Side chains at a minibinder interface with YoeB

The starting design was a 69-residue minibinder modelled against the bacterial putative mRNA interferase YoeB. It sat with its second strand paired along a target strand and its first and third helices beside a target helix. All structures and binding effects described here came from computation rather than measurement.

Target sequence: MKLVWTLSSWDDYEFWQRTDARMVEKINDLIRNAKRTPFAGLGKPEPLKGDMAGYWSRRITAEHRFVYRVSGSGSEQRLEVIQCRFHYQ

Starting binder: MKTLLEKLEEDYKKHGFYDENDNPVSFEEIKKSIASAKDGDLITFKMKMKPPIEFRMMKSEIKRIKKDL

Folding the sequences together gives this model.
Amino acid sequence: MKLVWTLSSWDDYEFWQRTDARMVEKINDLIRNAKRTPFAGLGKPEPLKGDMAGYWSRRITAEHRFVYRVSGSGSEQRLEVIQCRFHYQ
Amino acid sequence: MKTLLEKLEEDYKKHGFYDENDNPVSFEEIKKSIASAKDGDLITFKMKMKPPIEFRMMKSEIKRIKKDL
């Protein structure tokens, strides 16, 4: 599964790289787990609703969420990282 | 505080942008794509890092950058 970022989610990731390596490790674990089992596993994955329908959320910590979407099929599946800092709205 | 456009230009200067075939894409080409993007248009590119980083701009990000062009 290929990994794709938005400008915002990459900025979140770089923020953690500069400020808290433990958060980077947690996010990396969530990415690896989501590639293996997109809708189950680490961080209590849950589907989002409303305007965020089609997106999923996993917990990084109490304050921070890993928001992502899976698109494509087979070998062309993509894990799209939407956000990895703060809560979504 | 830097705008999204300013951050995008810094990333370009540091890493360069590339298309899905690994051909270079100039910053002017990316700006033209953003300026002309319509609802539903996708803007994607890669940065030359190890491993390579692939990006897809969200609609809200395109809209914000358009205002600064």
């Amino acid at each position: 599964m290929k990994l794709v970022w938005t400008l915002s989610s990459w900025d979140d990731y770089e923020f953690w790289q500069r400020t808290d390596a433990r958060m980077v490790e947690k996010i990396n674990d969530l990415i690896r787990n989501a590639k293996r089992t997109p809708f189950a596993g680490l961080g209590k994955p849950e589907p989002l609703k409303g305007d965020m329908a089609g997106y999923w959320s996993r917990r990084i910590t109490a304050e921070h969420r890993f928001v992502y979407r899976v698109s494509g099929s087979g070998s062309e599946q993509r894990l799209e990282v939407i956000q990895c800092r703060f809560h979504y709205q | 505080m830097k705008t999204l456009l300013e951050k995008l230009e810094e990333d370009y200067k540091k890493h360069g942008f590339y298309d899905e075939n690994d051909n270079p894409v100039s910053f002017e080409e990316i700006k033209k794509s953003i300026a002309s993007a319509k609802d539903g248009d996708l803007i994607t590119f890669k940065m030359k890092m190890k491993p390579p980083i692939e990006f897809r701009m969200m609609k809200s990000e395109i809209k914000r950058i358009k205002k600064d062009l």

Binder E54 and R56 made backbone hydrogen bonds with target W5, while binder M49, I53 and F55 gathered around target W10. Binder L8, M57 and E61 surrounded target L7. Each round mutated the incumbent, the best design so far, and mutations were kept only when the variant scored above it.

Round 1 tried D68->S in the binder's third helix, where the aspartate had no lasting contact with the target. The variant scored about level with the incumbent and was set aside. Serine made no steady contact either, which probably explains the indifference.

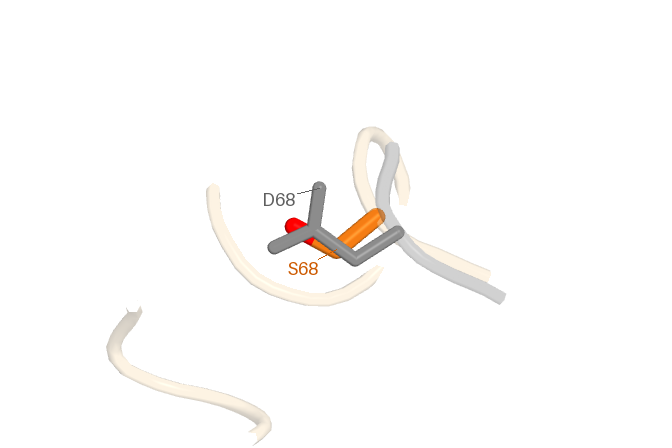
Binder D68->S, with no target residue near enough to draw; close-ups show the old side chain in gray, the new in orange and target residues in blue. Only one of the repeated predictions is pictured each time, with dashes for its possible hydrogen bonds; only those that persist from model to model count as bonds in the text.

Round 2 made K50->D at a binder loop position that did not engage the target. It scored above the incumbent, and D50 was carried forward. The aspartate also stayed clear of the target, so direct contacts do not explain why reversing the charge helped.

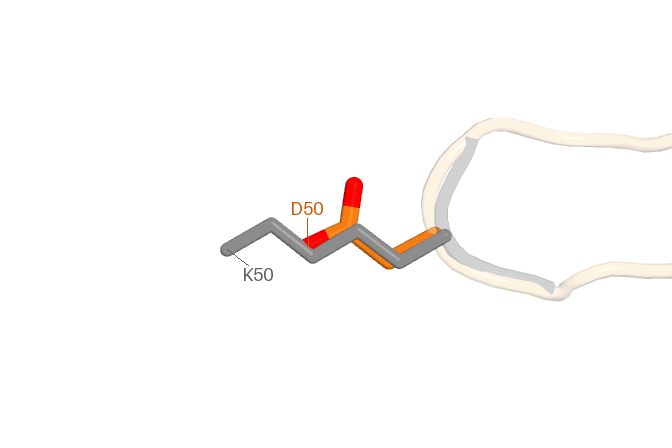
Binder K50->D, with no target residue in drawing range.

In round 3, I53->F replaced a second-strand isoleucine that rested on target W5 and W10. This scored below the incumbent. Phenylalanine kept those partners and reached target L3, but binder M47 lost target W10, binder F55 lost target T6, and binder E54 lost its salt bridge to target K2. The larger ring may have pushed its neighbours out of place.

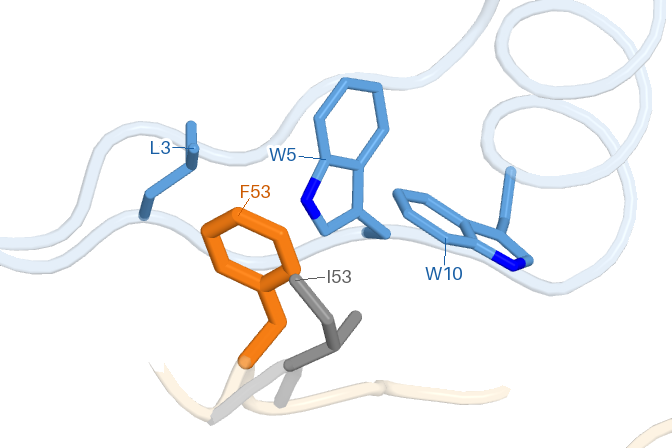
Binder I53->F beside target L3, W5 and W10.

Round 4 tested E61->F in the third helix. The glutamate had hydrogen-bonded to the backbone of target L7 and S8 while lying against that leucine. The variant scored far below the incumbent and could not be placed reliably on the target. Those target residues begin a helix, where exposed backbone NH groups welcome an acceptor, so the carboxylate probably provided a cap that a phenyl ring could not.

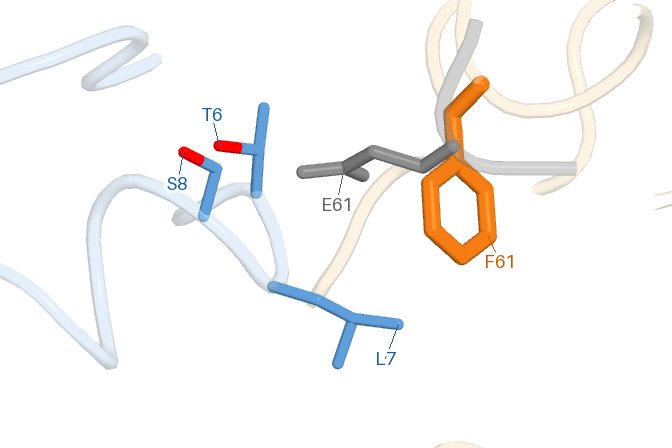
Binder E61->F with target T6, L7 and S8.

Round 5 introduced D11->E in the binder's first helix, where the aspartate lay near the like charge of target E14. The result scored below the incumbent. Glutamate touched and hydrogen-bonded to target W10, and binder K14 gained a salt bridge to target E14, but the two acids remained close. The longer side chain may have worsened their repulsion, though the contacts give no clear explanation.

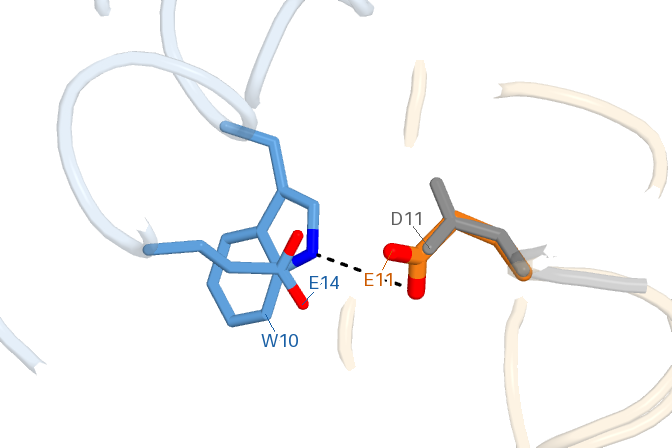
Binder D11->E near target W10 and E14.

In round 6, E61->D shortened the side chain that bonded to the backbone of target L7 and S8. It scored far below the incumbent, with no dependable bound arrangement. Since the charge was unchanged, the reach of the glutamate appeared to matter.

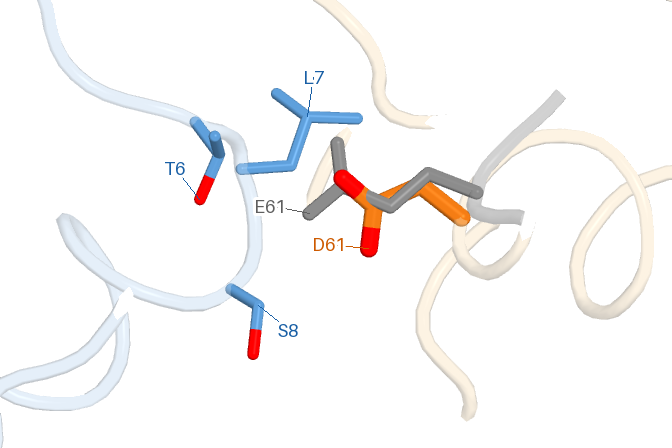
Binder E61->D alongside target T6, L7 and S8.

Round 7 used D11->I to remove the binder's charge near target E14. The two designs scored about the same, so the incumbent stayed. Isoleucine leaned on target W10 and ended the like-charge pairing, which suggested that the original repulsion was mild or that other costs offset the relief.

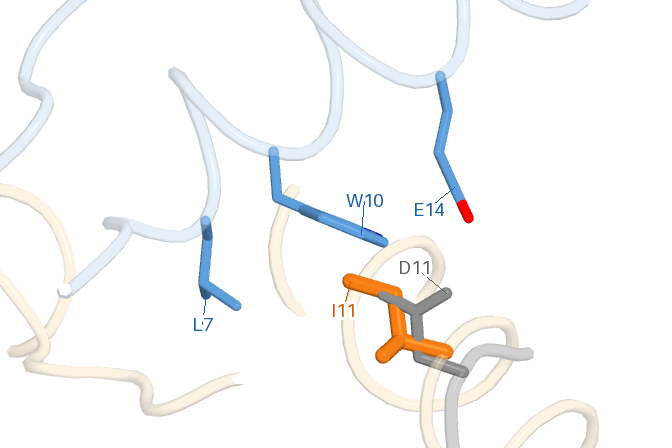
Binder D11->I with target L7, W10 and E14.

Round 8 made F55->W in the second strand, where phenylalanine nestled against target W5, T6 and W10. The mutant scored far below the incumbent, and its position on the target was uncertain. The bulkier indole probably did not fit a space that suited a phenyl ring.

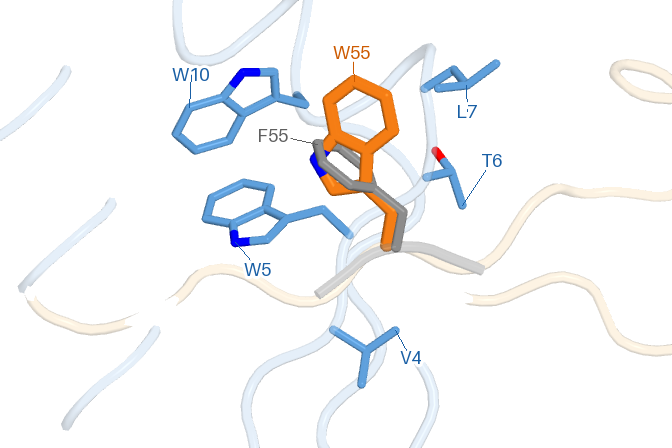
Binder F55->W among target V4, W5, T6, L7 and W10.

Round 9 combined K7->E + L8->I in the first helix. Binder K7 had touched target D11, and binder L8 had touched target L7. Together they scored far below the incumbent and gave no trustworthy model of the complex. A new acid facing target D11 could have been repelled, or the beta-branched isoleucine could have packed poorly, but neither mutation was tested alone.

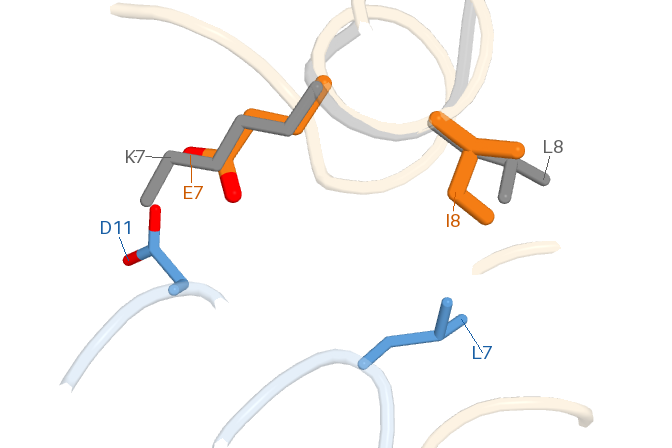
Binder K7->E + L8->I opposite target L7 and D11.

In round 10, E61->R reversed the charge that met the backbone of target L7 and S8. This design scored far below the incumbent. Arginine found no steady partner and the binder shifted: its L4 met target S8 and D11, and its I62 met target M52, while its I53, E54 and M58 lost their packing against target W5, V4 and I82, respectively. A positive hydrogen-bond donor was presumably ill suited to the start of a helix.

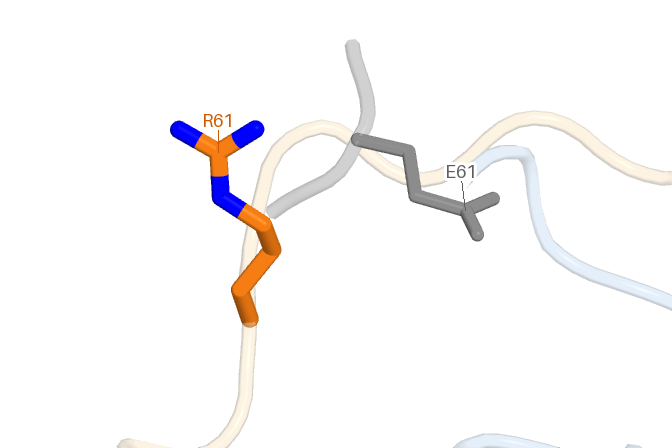
Binder E61->R, with the old binder superimposed on the new pose and no target residue close enough to draw.

Round 11 tried E61->G, removing the side chain that reached target L7 and S8. The variant scored far below the incumbent, and no convincing placement emerged. Glycine adds no bulk, so crowding alone was unlikely to explain this position's sensitivity. It lacked the capping group and may also have loosened the binder's helix.

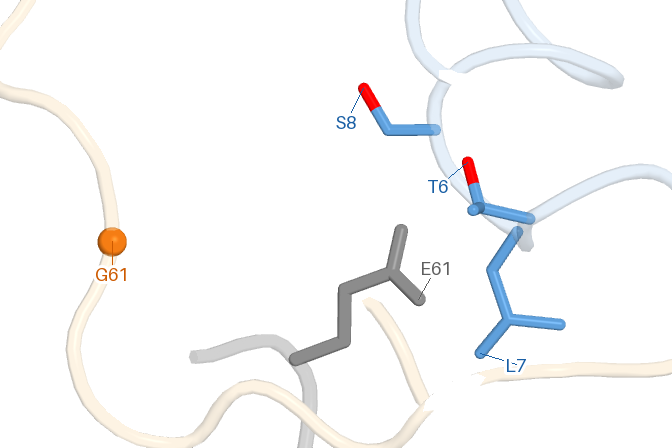
Binder E61->G, superimposed on the earlier design's pose, with target T6, L7 and S8.

Round 12 brought E54->F to the second strand. The glutamate had formed a salt bridge with target K2, touched target V4 and shared a backbone hydrogen bond with target W5. The mutant scored above the incumbent, so F54 joined D50. Phenylalanine preserved the backbone bond and lay against target K2 and V4. Covering the valine and the lysine's hydrocarbon stem was plausibly worth more than an exposed salt bridge.

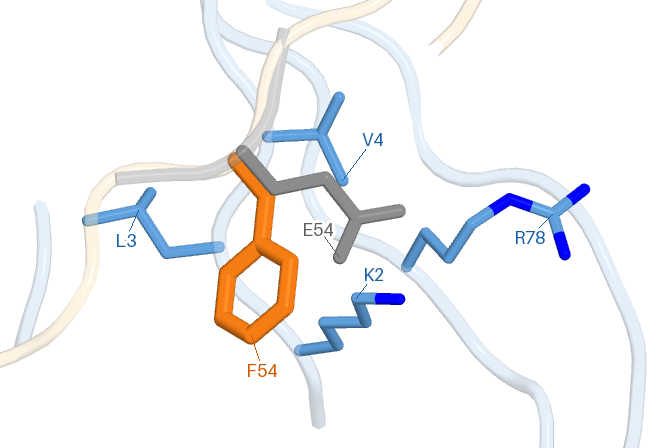
Binder E54->F beside target K2, L3, V4 and R78.

In round 13, E61->S put a small hydroxyl in place of the carboxylate bonded to target L7 and S8. It scored far below the new incumbent and left the binding geometry unresolved. Serine can accept hydrogen bonds, but it was probably too short here, and it carried no negative charge.

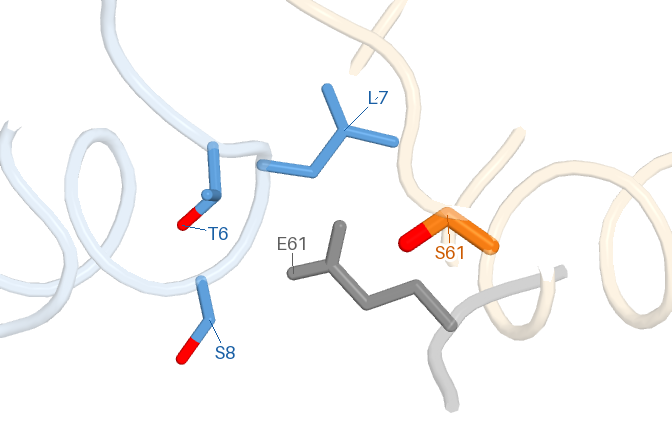
Binder E61->S near target T6, L7 and S8.

Round 14 tested E61->Y at the same contact with the backbone of target L7 and S8. Tyrosine scored far below the incumbent's glutamate, and the binder had no reliable placement. Length and a polar tip were apparently insufficient when that tip was a neutral hydroxyl on a rigid ring.

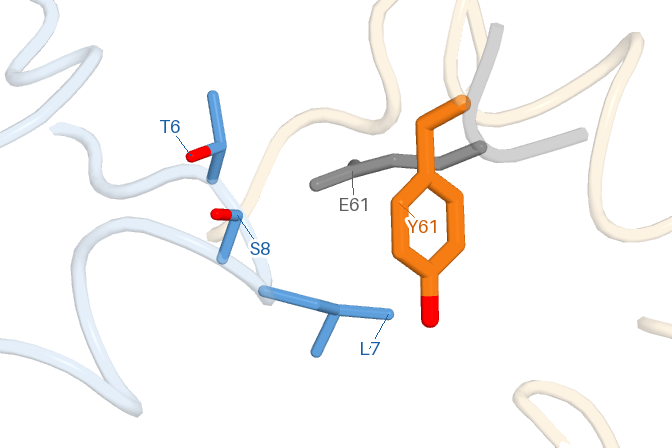
Binder E61->Y next to target T6, L7 and S8.

Round 15 paired M47->P + F54->I. Binder M47, in the first strand, had touched target W10, while binder F54 had covered target K2 and V4 and bonded to the backbone of target W5. The pair scored far below the incumbent. Proline made no lasting contact. Isoleucine kept target V4 and W5 and added a backbone bond to target L3, but lost target K2. Elsewhere, binder F55 lost target L7 and binder K14 gained a salt bridge to target E14. Strand distortion by proline or loss of the aromatic ring could each have contributed, and their effects could not be separated.

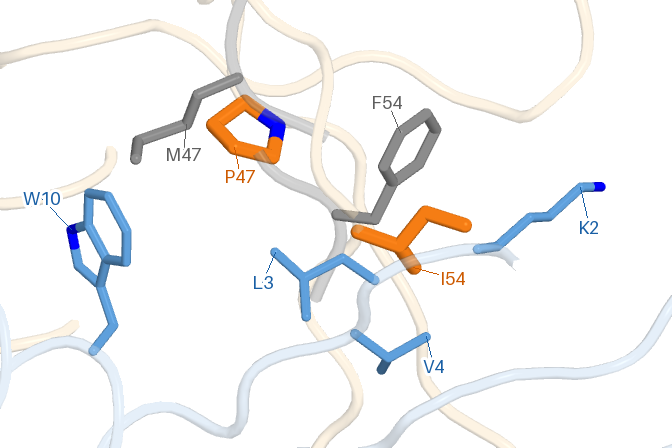
Binder M47->P + F54->I with target K2, L3, V4 and W10.

In round 16, E61->K exchanged the acid bonded to target L7 and S8 for an amine. The design scored far below the incumbent, without a credible bound position. Lysine had length and flexibility, but its positive tip could not accept hydrogen bonds, which again fitted the capping interpretation.

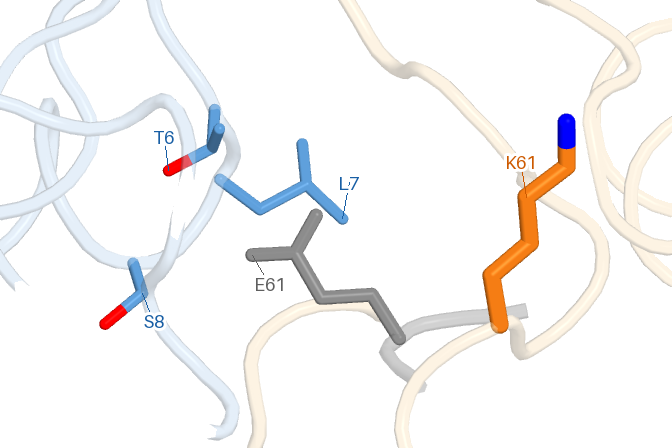
Binder E61->K, overlaid on the earlier design's pose, with target T6, L7 and S8.

Round 17 made R56->P in the second strand. Arginine had paired its backbone with target W5 and formed a salt bridge with target E80, despite lying near the positive target R69. This variant scored far below the incumbent, and how it would sit remained unclear. Proline lacks both a backbone NH and a charge, so it probably disrupted the strand pairing along with the salt bridge.

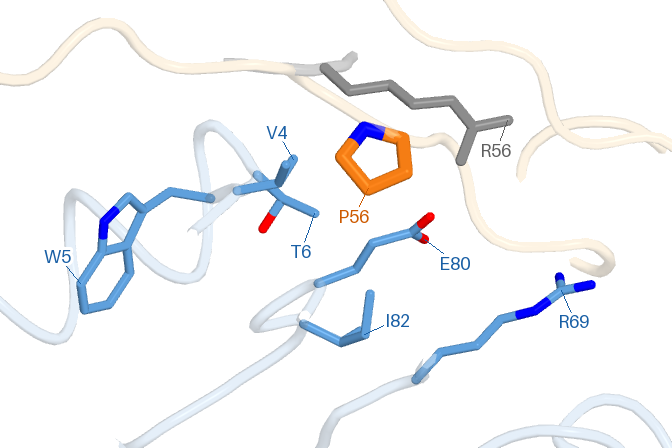
Binder R56->P amid target V4, W5, T6, R69, E80 and I82.

Round 18 combined Y18->L + D68->S, in a binder loop and the third helix, where neither old residue steadily touched the target. The combination scored above the incumbent and replaced it. Neither new residue engaged the target, but binder F45 gained contact with target L7, and binder K7 no longer rested on target D11. A subtle adjustment of the fold was one possible cause. D68->S alone had made little difference in an earlier design, which pointed toward Y18->L, although that mutation was never tried by itself.

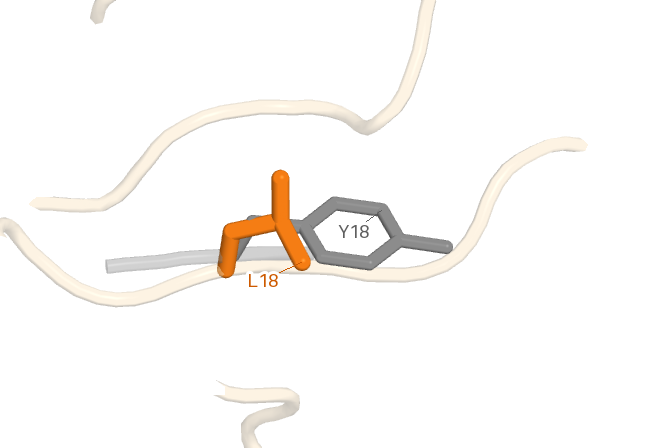
Binder Y18->L, with no target residue near enough to show.

The best design was the one from round 18, carrying Y18->L + K50->D + E54->F + D68->S. It scored far above the starting design, and its interface was predicted with confidence. Among its mutated residues, only F54 steadily touched the target.

Final binder: MKTLLEKLEEDYKKHGFLDENDNPVSFEEIKKSIASAKDGDLITFKMKMDPPIFFRMMKSEIKRIKKSL

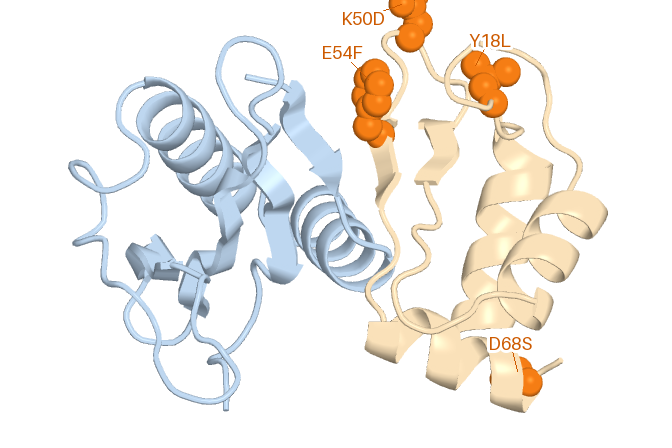
The whole final complex, with the target in pale blue, the binder in pale orange and side chains that differ from the start as orange spheres.

For this target, the predictions favored a binder strand whose positions 54 and 56 paired with the backbone of target W5. Along that strand they favored isoleucine at 53 and phenylalanine at 55 against target W5 and W10, an aromatic ring at 54 over target K2 and V4, and arginine at 56 beside target E80. Hydrophobic binder residues completed the modelled interface, with L8, F45 and M57 on target L7, M47 on target W10, and M58 on target T6 and I82. The clearest preference was for glutamate at binder position 61, whose charge and reach appeared to suit the backbone of target L7 and S8. Every replacement tried there scored far below it.

The predictions argued against larger rings at binder positions 53 and 55, proline in the interface strands, and the joint change K7->E + L8->I. At binder position 11 they tolerated isoleucine but disfavored glutamate, despite its added contacts. Away from the interface they favored binder D50 and the combination of L18 and S68, for reasons the contacts left open.